# Editing an antibody Fv against a cyclic nucleotide-binding domain

The target is a cyclic nucleotide-binding domain-containing protein from unclassified Chloroflexota.

Target sequence: MARDERVERLRKVNLFSACTEKQLEFIATRVEDLDFKAGKVLCEQGRSGGEFFIVLSGEAEVQRDGKVVDTIGEGDHFGEIALLDNGPRTATVTAKTPMRCLVLAPRQFQDVLHQNAEIAVHMLHDVTRRLRAATTPPKD

Starting Fv, numbered sequentially along each chain: VH: QVQLQESGPGLVKPSQTLSLTCSFSGFSLDDYRYAVGWIRQPSGKGLEWLAHIRQHGYTRYNPSLKSRLTISKDTSKNQVSLKITSVTAADTAVYFCARLIYRQKKFDSWGQGTLVTVSS VL: DIQMTQSTSSLSASVGDRVTITCRASQSVSSLLNWYQQKPGKAVKLLIYWTDNLQSGVPSRFSGSGSGTDYTLTISSLQQEDFATYFCQQGYSLALTFGQGTKLEIK

Co-folded model of the target and the binder:
């Protein structure tokens, strides 16, 4: 994937929505473009691992406590909680079809934060906004 | 009070492009929870999902119709548009726009629909 | 694509009857199955989402059940205002699909 295309996909990630063009370009140097076969477990609930995934193509199923809670595809991302707190996965994500993703590994994410603290501030704003939305009744 | 309203041409000639507009209120497509989708219903038949659009302009199209569909939005005006190219009589239907609660995959609020007839 | 089939296109019943409407998917939809009501001259209304969750404002006589490929919508005591067409919809595949509908006619 070309660098410009990586930047465009990163710009559309809510976690990075407040990042500048230069910050997105820096993150783009740290992601990997990877393919996964159908049936591959990308994240397993309760396991260590902090990779952040942006889906470029294909579909995946999200399970929590053995129950399907979502399906995701192009334009979706996952793994951001473990990316931010370096904690256990909160869900199991399994490829339903062949998938292609941009992947940000935990070590690469730490490099991003250590080299540019402004990115961390932008990420905190986005996480706070998402937390407010997740705890706010949708019709009230 | 979520509201959606469709507007369209009523009558379109075969081979032309059908253009539809959905105007909505009570929510914004700047909110990642929501999308606006289009669903159609030919007379006496079932519902067919066509496309939806959400935050950051992410779109998804019915695979069987994808080559003929374009969905777009104007977030500041709370409007979503759908274009269908090269229409035939098979595109005669009532067209609905609806709010999709994206993570729950449910259409929780619908417009009244607008009839589009493709006839020469 | 996941094809949704409602084998009964039309169903007649009397006020007070218990009515069930069935929906079958061509593959498992893992409980990502919603139900809608369509009445002439009114907007389509969401009744049930994710198999058995009642949408806000929907009367409690409506309920849903099922798993895998087979799902049902139940009206426990049919009312005159329940004359409508009912559609199922799966959300497991991101290519969303609806059943062809079941028209409920009140005798």
């Amino acid at each position: 994937m070309a660098r410009d295309e990586r930047v465009e996909r990163l710009r559309k990630v809510n976690l990075f929505s407040a990042c500048t063009e230069k910050q997105l370009e820096f993150i783009a140097t740290r992601v990997e473009d990877l393919d996964f076969k159908a049936g591959k477990v990308l994240c397993e609930q309760g396991r260590s691992g902090g990779e952040f995934f942006i889906v470029l193509s294909g579909e995946a199923e999200v399970q929590r406590d053995g129950k399907v809670v979502d399906t995701i595809g192009e334009g979706d991302h996952f793994g951001e909680i473990a990316l931010l707190d370096n904690g256990p996965r909160t869900a199991t994500v399994t490829a339903k079809t062949p998938m292609r993703c941009l992947v940000l590994a935990p070590r690469q994410f730490q490099d991003v934060l250590h080299q540019n603290a402004e990115i961390a501030v932008h990420m905190l704003h986005d996480v706070t906004r998402r937390l407010r939305a997740a705890t706010t009744p949708p019709k009230d | 009070q979520v509201q959606l309203q469709e507007s369209g041409p009523g009558l379109v000639k075969p081979s032309q492009t059908l253009s539809l507009t959905c105007s909505f209120s009570g929510f914004s497509l700047d909110d990642y929870r929501y999308a606006v989708g289009w669903i159609r219903q030919p007379s006496g038949k079932g519902l067919e999902w066509l496309a939806h659009i959400r935050q950051h302009g992410y779109t998804r199209y019915n695979p069987s119709l994808k080559s003929r569909l374009t969905i777009s939005k104007d977030t500041s005006k709370n409007q979503v548009s759908l274009k269908i190219t090269s229409v035939t009589a098979a595109d005669t239907a009532v067209y609905f726009c609806a709010r999709l609660i994206y993570r729950q995959k449910k259409f929780d609020s619908w417009g009244q629909g607008t009839l589009v007839t493709v006839s020469s | 694509d996941i094809q949704m089939t409602q084998s009964t296109s039309s169903l007649s019943a009397s006020v007070g009857d218990r009515v069930t409407i069935t929906c079958r998917a061509s593959q498992s939809v893992s409980s990502l199955l919603n139900w809608y009501q369509q009445k002439p001259g009114k907007a389509v209304k969401l009744l049930i989402y994710w198999t058995d969750n009642l949408q806000s404002g929907v009367p409690s006589r409506f309920s849903g059940s099922g798993s895998g490929t087979d799902y049902t919508l139940t009206i426990s005591s049919l009312q005159q205002e329940d004359f409508a067409t009912y559609f199922c919809q799966q959300g497991y595949s991101l290519a969303l699909t609806f059943g062809q509908g079941t028209k409920l006619e009140i005798k």

All structures and binding effects here are computed predictions, not measurements.

## Around target E59 and E74

Problem, round 1. Are heavy-chain D108N and light-chain L94G likely to make the binder stickier than the starting design, the first reference?

Solution. No, likely less sticky. Light-chain L94 rests against target E59, T71 and I72, whereas glycine offers only a backbone hydrogen bond to E59. Heavy-chain 108 goes from no steady contact to grazing target D140, and heavy-chain K105 loses its bonds to target D70 and T71. Lost leucine packing may be responsible, but neither edit is isolated.

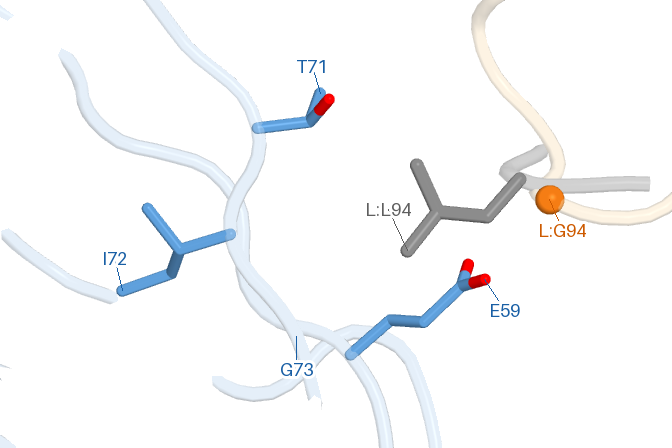
Light-chain L94G, with the old residue gray, the new one orange, and target E59, T71 and I72 blue. Throughout, dashed lines are the polar contacts of just the one model drawn; some don't hold up in repeat predictions, and the text doesn't count them.

Problem, round 2. Determine whether heavy-chain R60Y retains, exceeds or falls short of the reference's binding.

Solution. Predicted binding falls far short. The arginine only brushes target G73 and E74, yet the tyrosine variant cannot be placed reliably. Such light contacts do not explain the drop, though a positive charge may suit this acidic neighborhood.

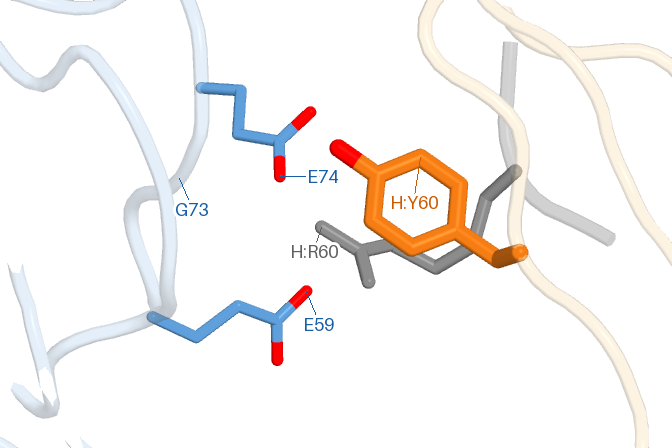
Heavy-chain R60Y beside target E59, G73 and E74.

## CDR-H3 at target D70

Problem, round 3. Does the heavy-chain R103Y variant still hold onto the target as well as before?

Solution. No, it is predicted to hold on far less well. The arginine lies against target D70 and forms a salt bridge with it, while the variant has no dependable bound arrangement. A bulky, neutral ring probably cannot replace that charge pairing.

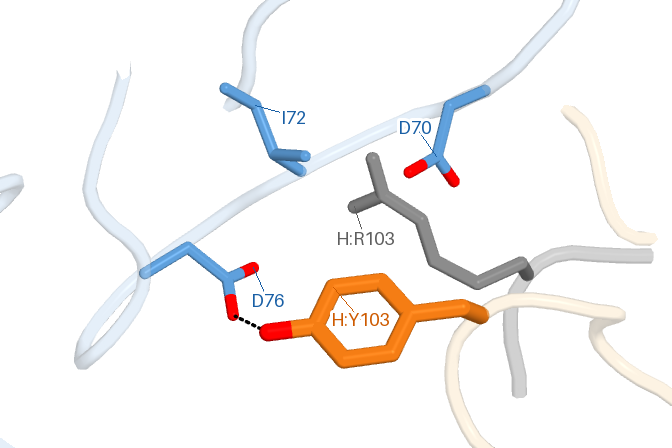
Heavy-chain R103Y with target D70, I72 and D76.

Problem, round 4. Gain, loss or no change from heavy-chain R103K?

Solution. A predicted gain, and this variant becomes the reference. Lysine keeps the salt bridge to target D70 without arginine's packing. The retained charge plausibly explains why it is tolerated, but the contacts do not show why it does better.

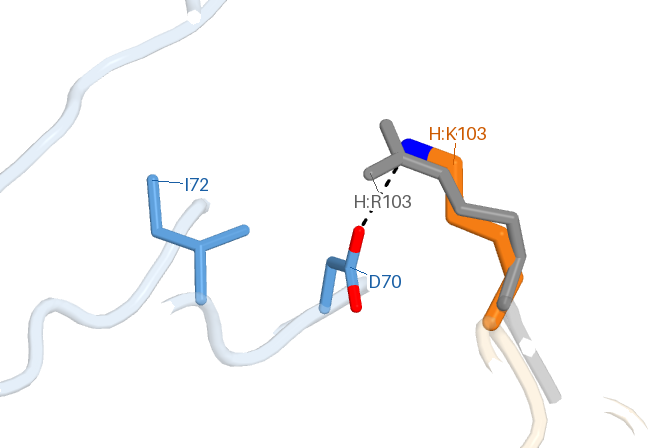
Heavy-chain R103K near target D70 and I72.

## Light-chain aromatics and heavy-chain charges

Problem, round 5. Is light-chain Y92I likely to make the binder stickier?

Solution. No, likely far less sticky. The tyrosine hydrogen-bonds to target E61 and meets target T71 and K96 through both packing and backbone hydrogen bonds. Isoleucine keeps the backbone bond to T71, but the binder shifts, setting it against target V68, V69 and D70.

Light-chain S30 gains a hydrogen bond to target V68, while heavy-chain R60 and K105 lose salt bridges to target E59 and D70, respectively. This suggests that tyrosine's ring and hydroxyl help position both chains.

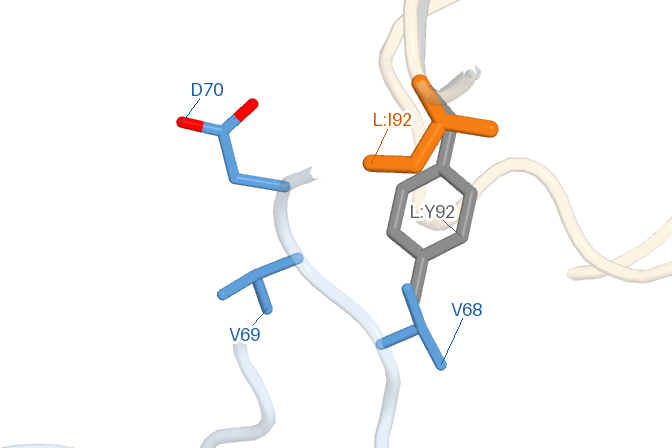
Light-chain Y92I by target V68, V69 and D70, with the old binder overlaid on the new pose.

Problem, round 6. Determine whether heavy-chain R54K with heavy-chain H56R retains, exceeds or falls short of the reference's binding.

Solution. It falls short in the prediction. Heavy-chain K54 preserves the salt bridge to target D76 but lacks arginine's hydrogen bond to the target E74 backbone. Heavy-chain 56 still touches target K12, trading a hydrogen bond with that backbone for one with target S17. Heavy-chain R60 also loses its bridge to target E59. Either edit could carry the cost.

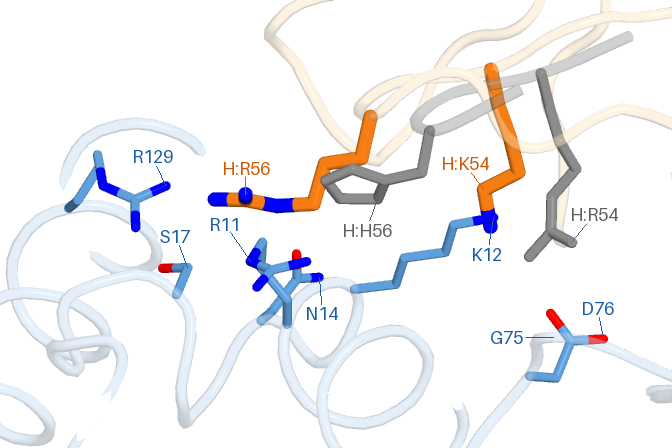
Heavy-chain H56R and R54K among target K12, N14, S17 and D76.

Problem, round 7. With heavy-chain K105S and light-chain Y92D, does the binder still hold on as well?

Solution. No, its modelled hold is much weaker, and no trustworthy pose emerges. Heavy-chain K105 normally bridges to target D70 and hydrogen-bonds to the target T71 backbone, while serine is short and uncharged. The light-chain edit replaces the ring beside target E61 with an acid that may repel it. Both changes could contribute.

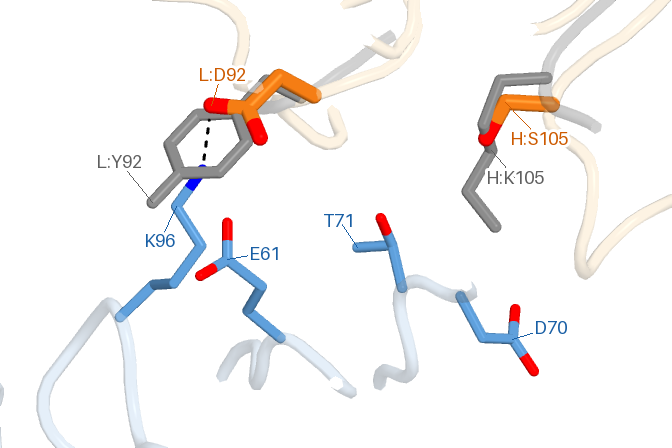
Light-chain Y92D and heavy-chain K105S with target E61, D70, T71 and K96.

Problem, round 8. Gain, loss or no change from light-chain W50M with light-chain Y92D?

Solution. A large predicted loss, with the binder's placement uncertain. The tryptophan covers target V68 and V69, which slimmer methionine may do less well. Y92D is the common suspect in this round and the previous one, so the effect of W50M alone is unknown.

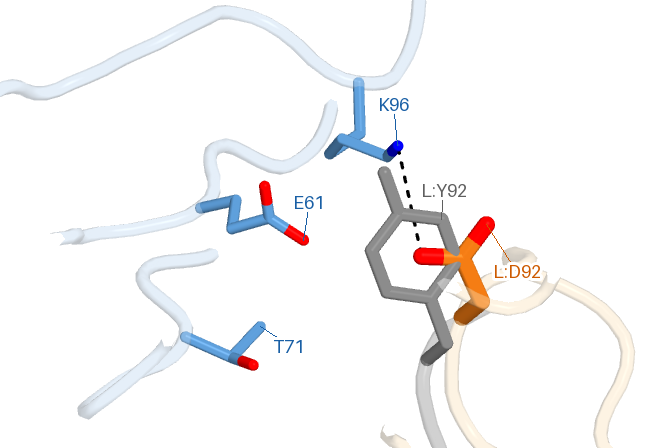
Light-chain Y92D next to target E61, T71 and K96.

Problem, round 9. Is light-chain Y92R likely to make the binder stickier?

Solution. No, likely much less sticky. Arginine could in principle pair with target E61, but no convincing complex results. With hydrophobic, acidic and basic replacements all faring poorly, the site appears to favor tyrosine's combination of a hydrogen bond to target E61 and flat packing against T71 and K96.

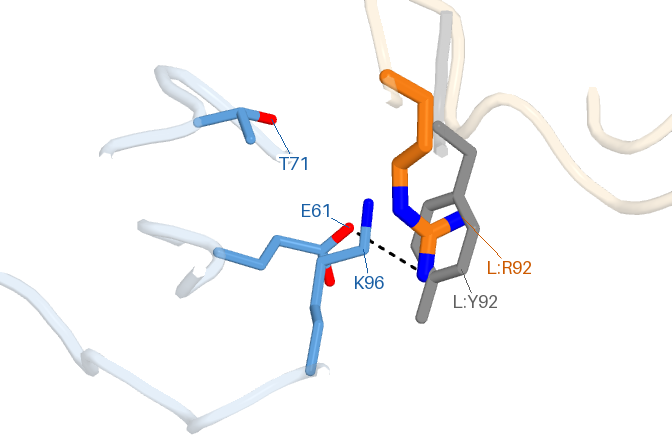
Light-chain Y92R with target E61, T71 and K96.

## CDR-H3 and the surrounding loops

Problem, round 10. Determine whether heavy-chain K106R retains, exceeds or falls short of the reference's binding.

Solution. Its computed binding exceeds the reference's, and the edit carries forward. Neither residue contacts the target steadily here, so the benefit may be indirect. Heavy-chain Q104 gains hydrogen bonds to target V69 and D70, and light-chain L32 meets target V68. In exchange, the light chain gives up some contacts with target T71 and I72.

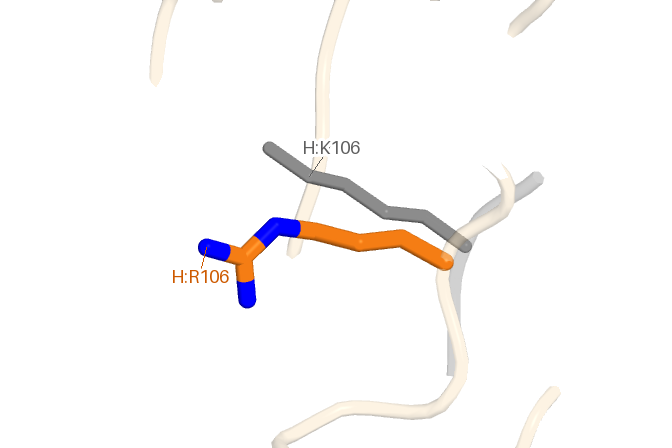
Heavy-chain K106R, with no target residue near enough to draw.

Problem, round 11. With heavy-chain R60K and K103N, does the binder still hold on as well?

Solution. No, it is expected to hold on less well. Heavy-chain K60 keeps the salt bridge to target E59. Heavy-chain K103 by now only skims target D70, and asparagine likewise skims V69 and D70. Heavy-chain Q104 loses its new hydrogen bonds, while light-chain contacts with target T71 return. Removing a positive charge near target D70 may matter, but the edits are not separated.

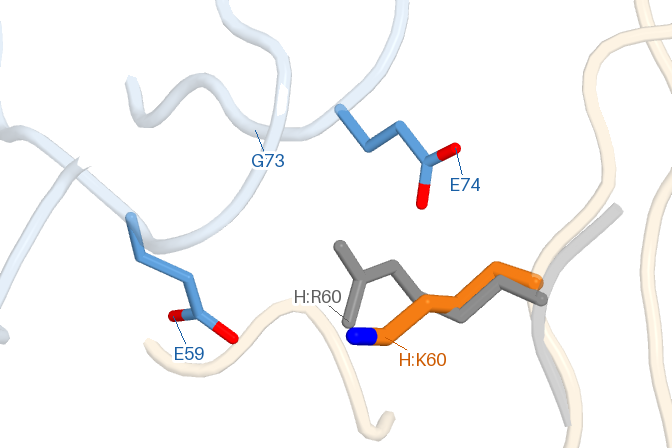
Heavy-chain R60K near target E59, G73 and E74.

Problem, round 12. Gain, loss or no change from heavy-chain R54K with light-chain L94K?

Solution. A large computed loss, leaving no reliable structure to inspect. In the reference, heavy-chain R54 pairs with target D76, and light-chain L94 nestles against target E59 and T71. Lysine may fit the leucine's place poorly despite the nearby acid, although R54K also appears in the setback of round 6.

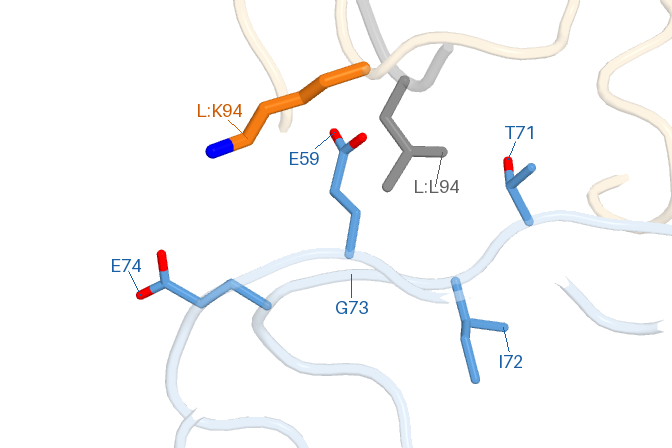
Light-chain L94K beside target E59, T71 and I72.

Problem, round 13. Are heavy-chain Q104R and light-chain D52S likely to make the binder stickier?

Solution. Yes, likely stickier, and both join the reference. Arginine keeps glutamine's hydrogen bonds to target V69 and D70 and adds a salt bridge to target D140. Light-chain 52 has no steady contact before or after. The new bridge is the visible explanation, though removing an acid could also help against this acidic surface.

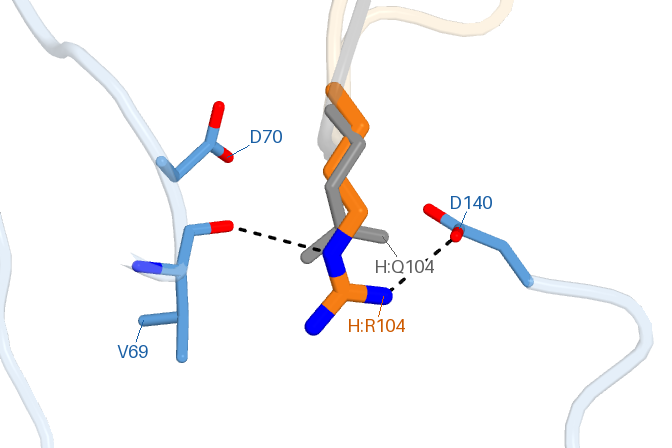
Heavy-chain Q104R with target V69, D70 and D140.

Problem, round 14. Determine whether heavy-chain R106Y with light-chain S52D retains, exceeds or falls short of the reference's binding.

Solution. Modelled binding falls far short. In this reference heavy-chain R106 also bridges to target D140, whereas tyrosine finds no steady partner. Heavy-chain R104 loses its hydrogen bonds and heavy-chain R60 its bridge to target E59, although heavy-chain K103 regains one to target D70. Light-chain 52 still makes no lasting contact, which points toward R106Y without clearing the restored acid.

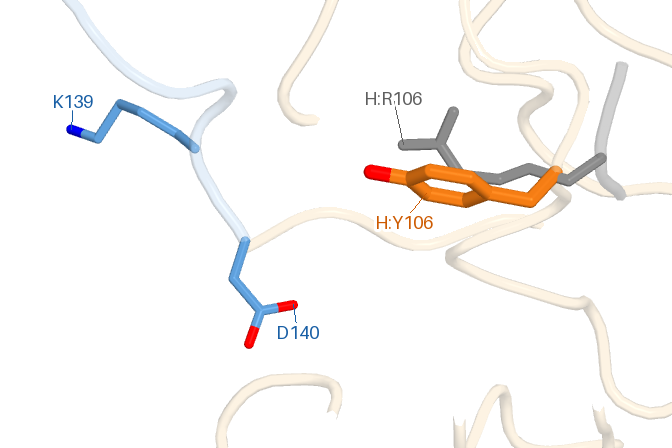
Heavy-chain R106Y by target K139 and D140.

Problem, round 15. Does the heavy-chain Y32R variant still hold on as well?

Solution. Yes, about as well by prediction, and the reference stays unchanged. The tyrosine now only grazes target N14, while arginine sits near the like charge of target R130. This position seems to contribute little either way.

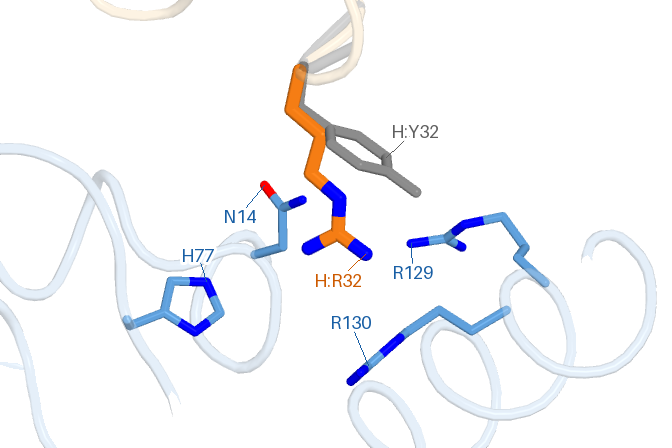
Heavy-chain Y32R near target N14, H77, R129 and R130.

## The whole interface

The best design comes from round 13 and carries heavy-chain R103K, Q104R and K106R with light-chain D52S. It is predicted to bind far better than the start, with a confidently modelled interface.

Final Fv: VH: QVQLQESGPGLVKPSQTLSLTCSFSGFSLDDYRYAVGWIRQPSGKGLEWLAHIRQHGYTRYNPSLKSRLTISKDTSKNQVSLKITSVTAADTAVYFCARLIYKRKRFDSWGQGTLVTVSS VL: DIQMTQSTSSLSASVGDRVTITCRASQSVSSLLNWYQQKPGKAVKLLIYWTSNLQSGVPSRFSGSGSGTDYTLTISSLQQEDFATYFCQQGYSLALTFGQGTKLEIK

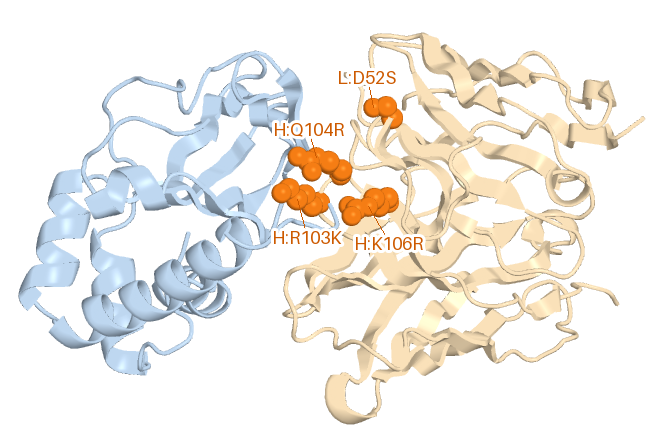
The final complex, with the target pale blue, the binder pale orange, and side chains that differ from the start as orange spheres.

The predictions favor positive heavy-chain side chains facing the target's acids: R54 at D76, R60 at E59, K105 at D70, and R104 and R106 at D140. At heavy-chain 103 they prefer lysine to arginine. Heavy-chain Y58 and Y102 add aromatic packing, though neither is tested.

On the light chain, they most clearly favor tyrosine at 92, against target E61 and K96. Hydrophobic L94 and W50 also look worth keeping, although their evidence, like that for heavy-chain 54, 104 and 105, comes from paired edits.

They argue against replacing light-chain Y92, shrinking or charging light-chain L94, and exchanging the positive charge at heavy-chain 60, 103 or probably 106 for tyrosine.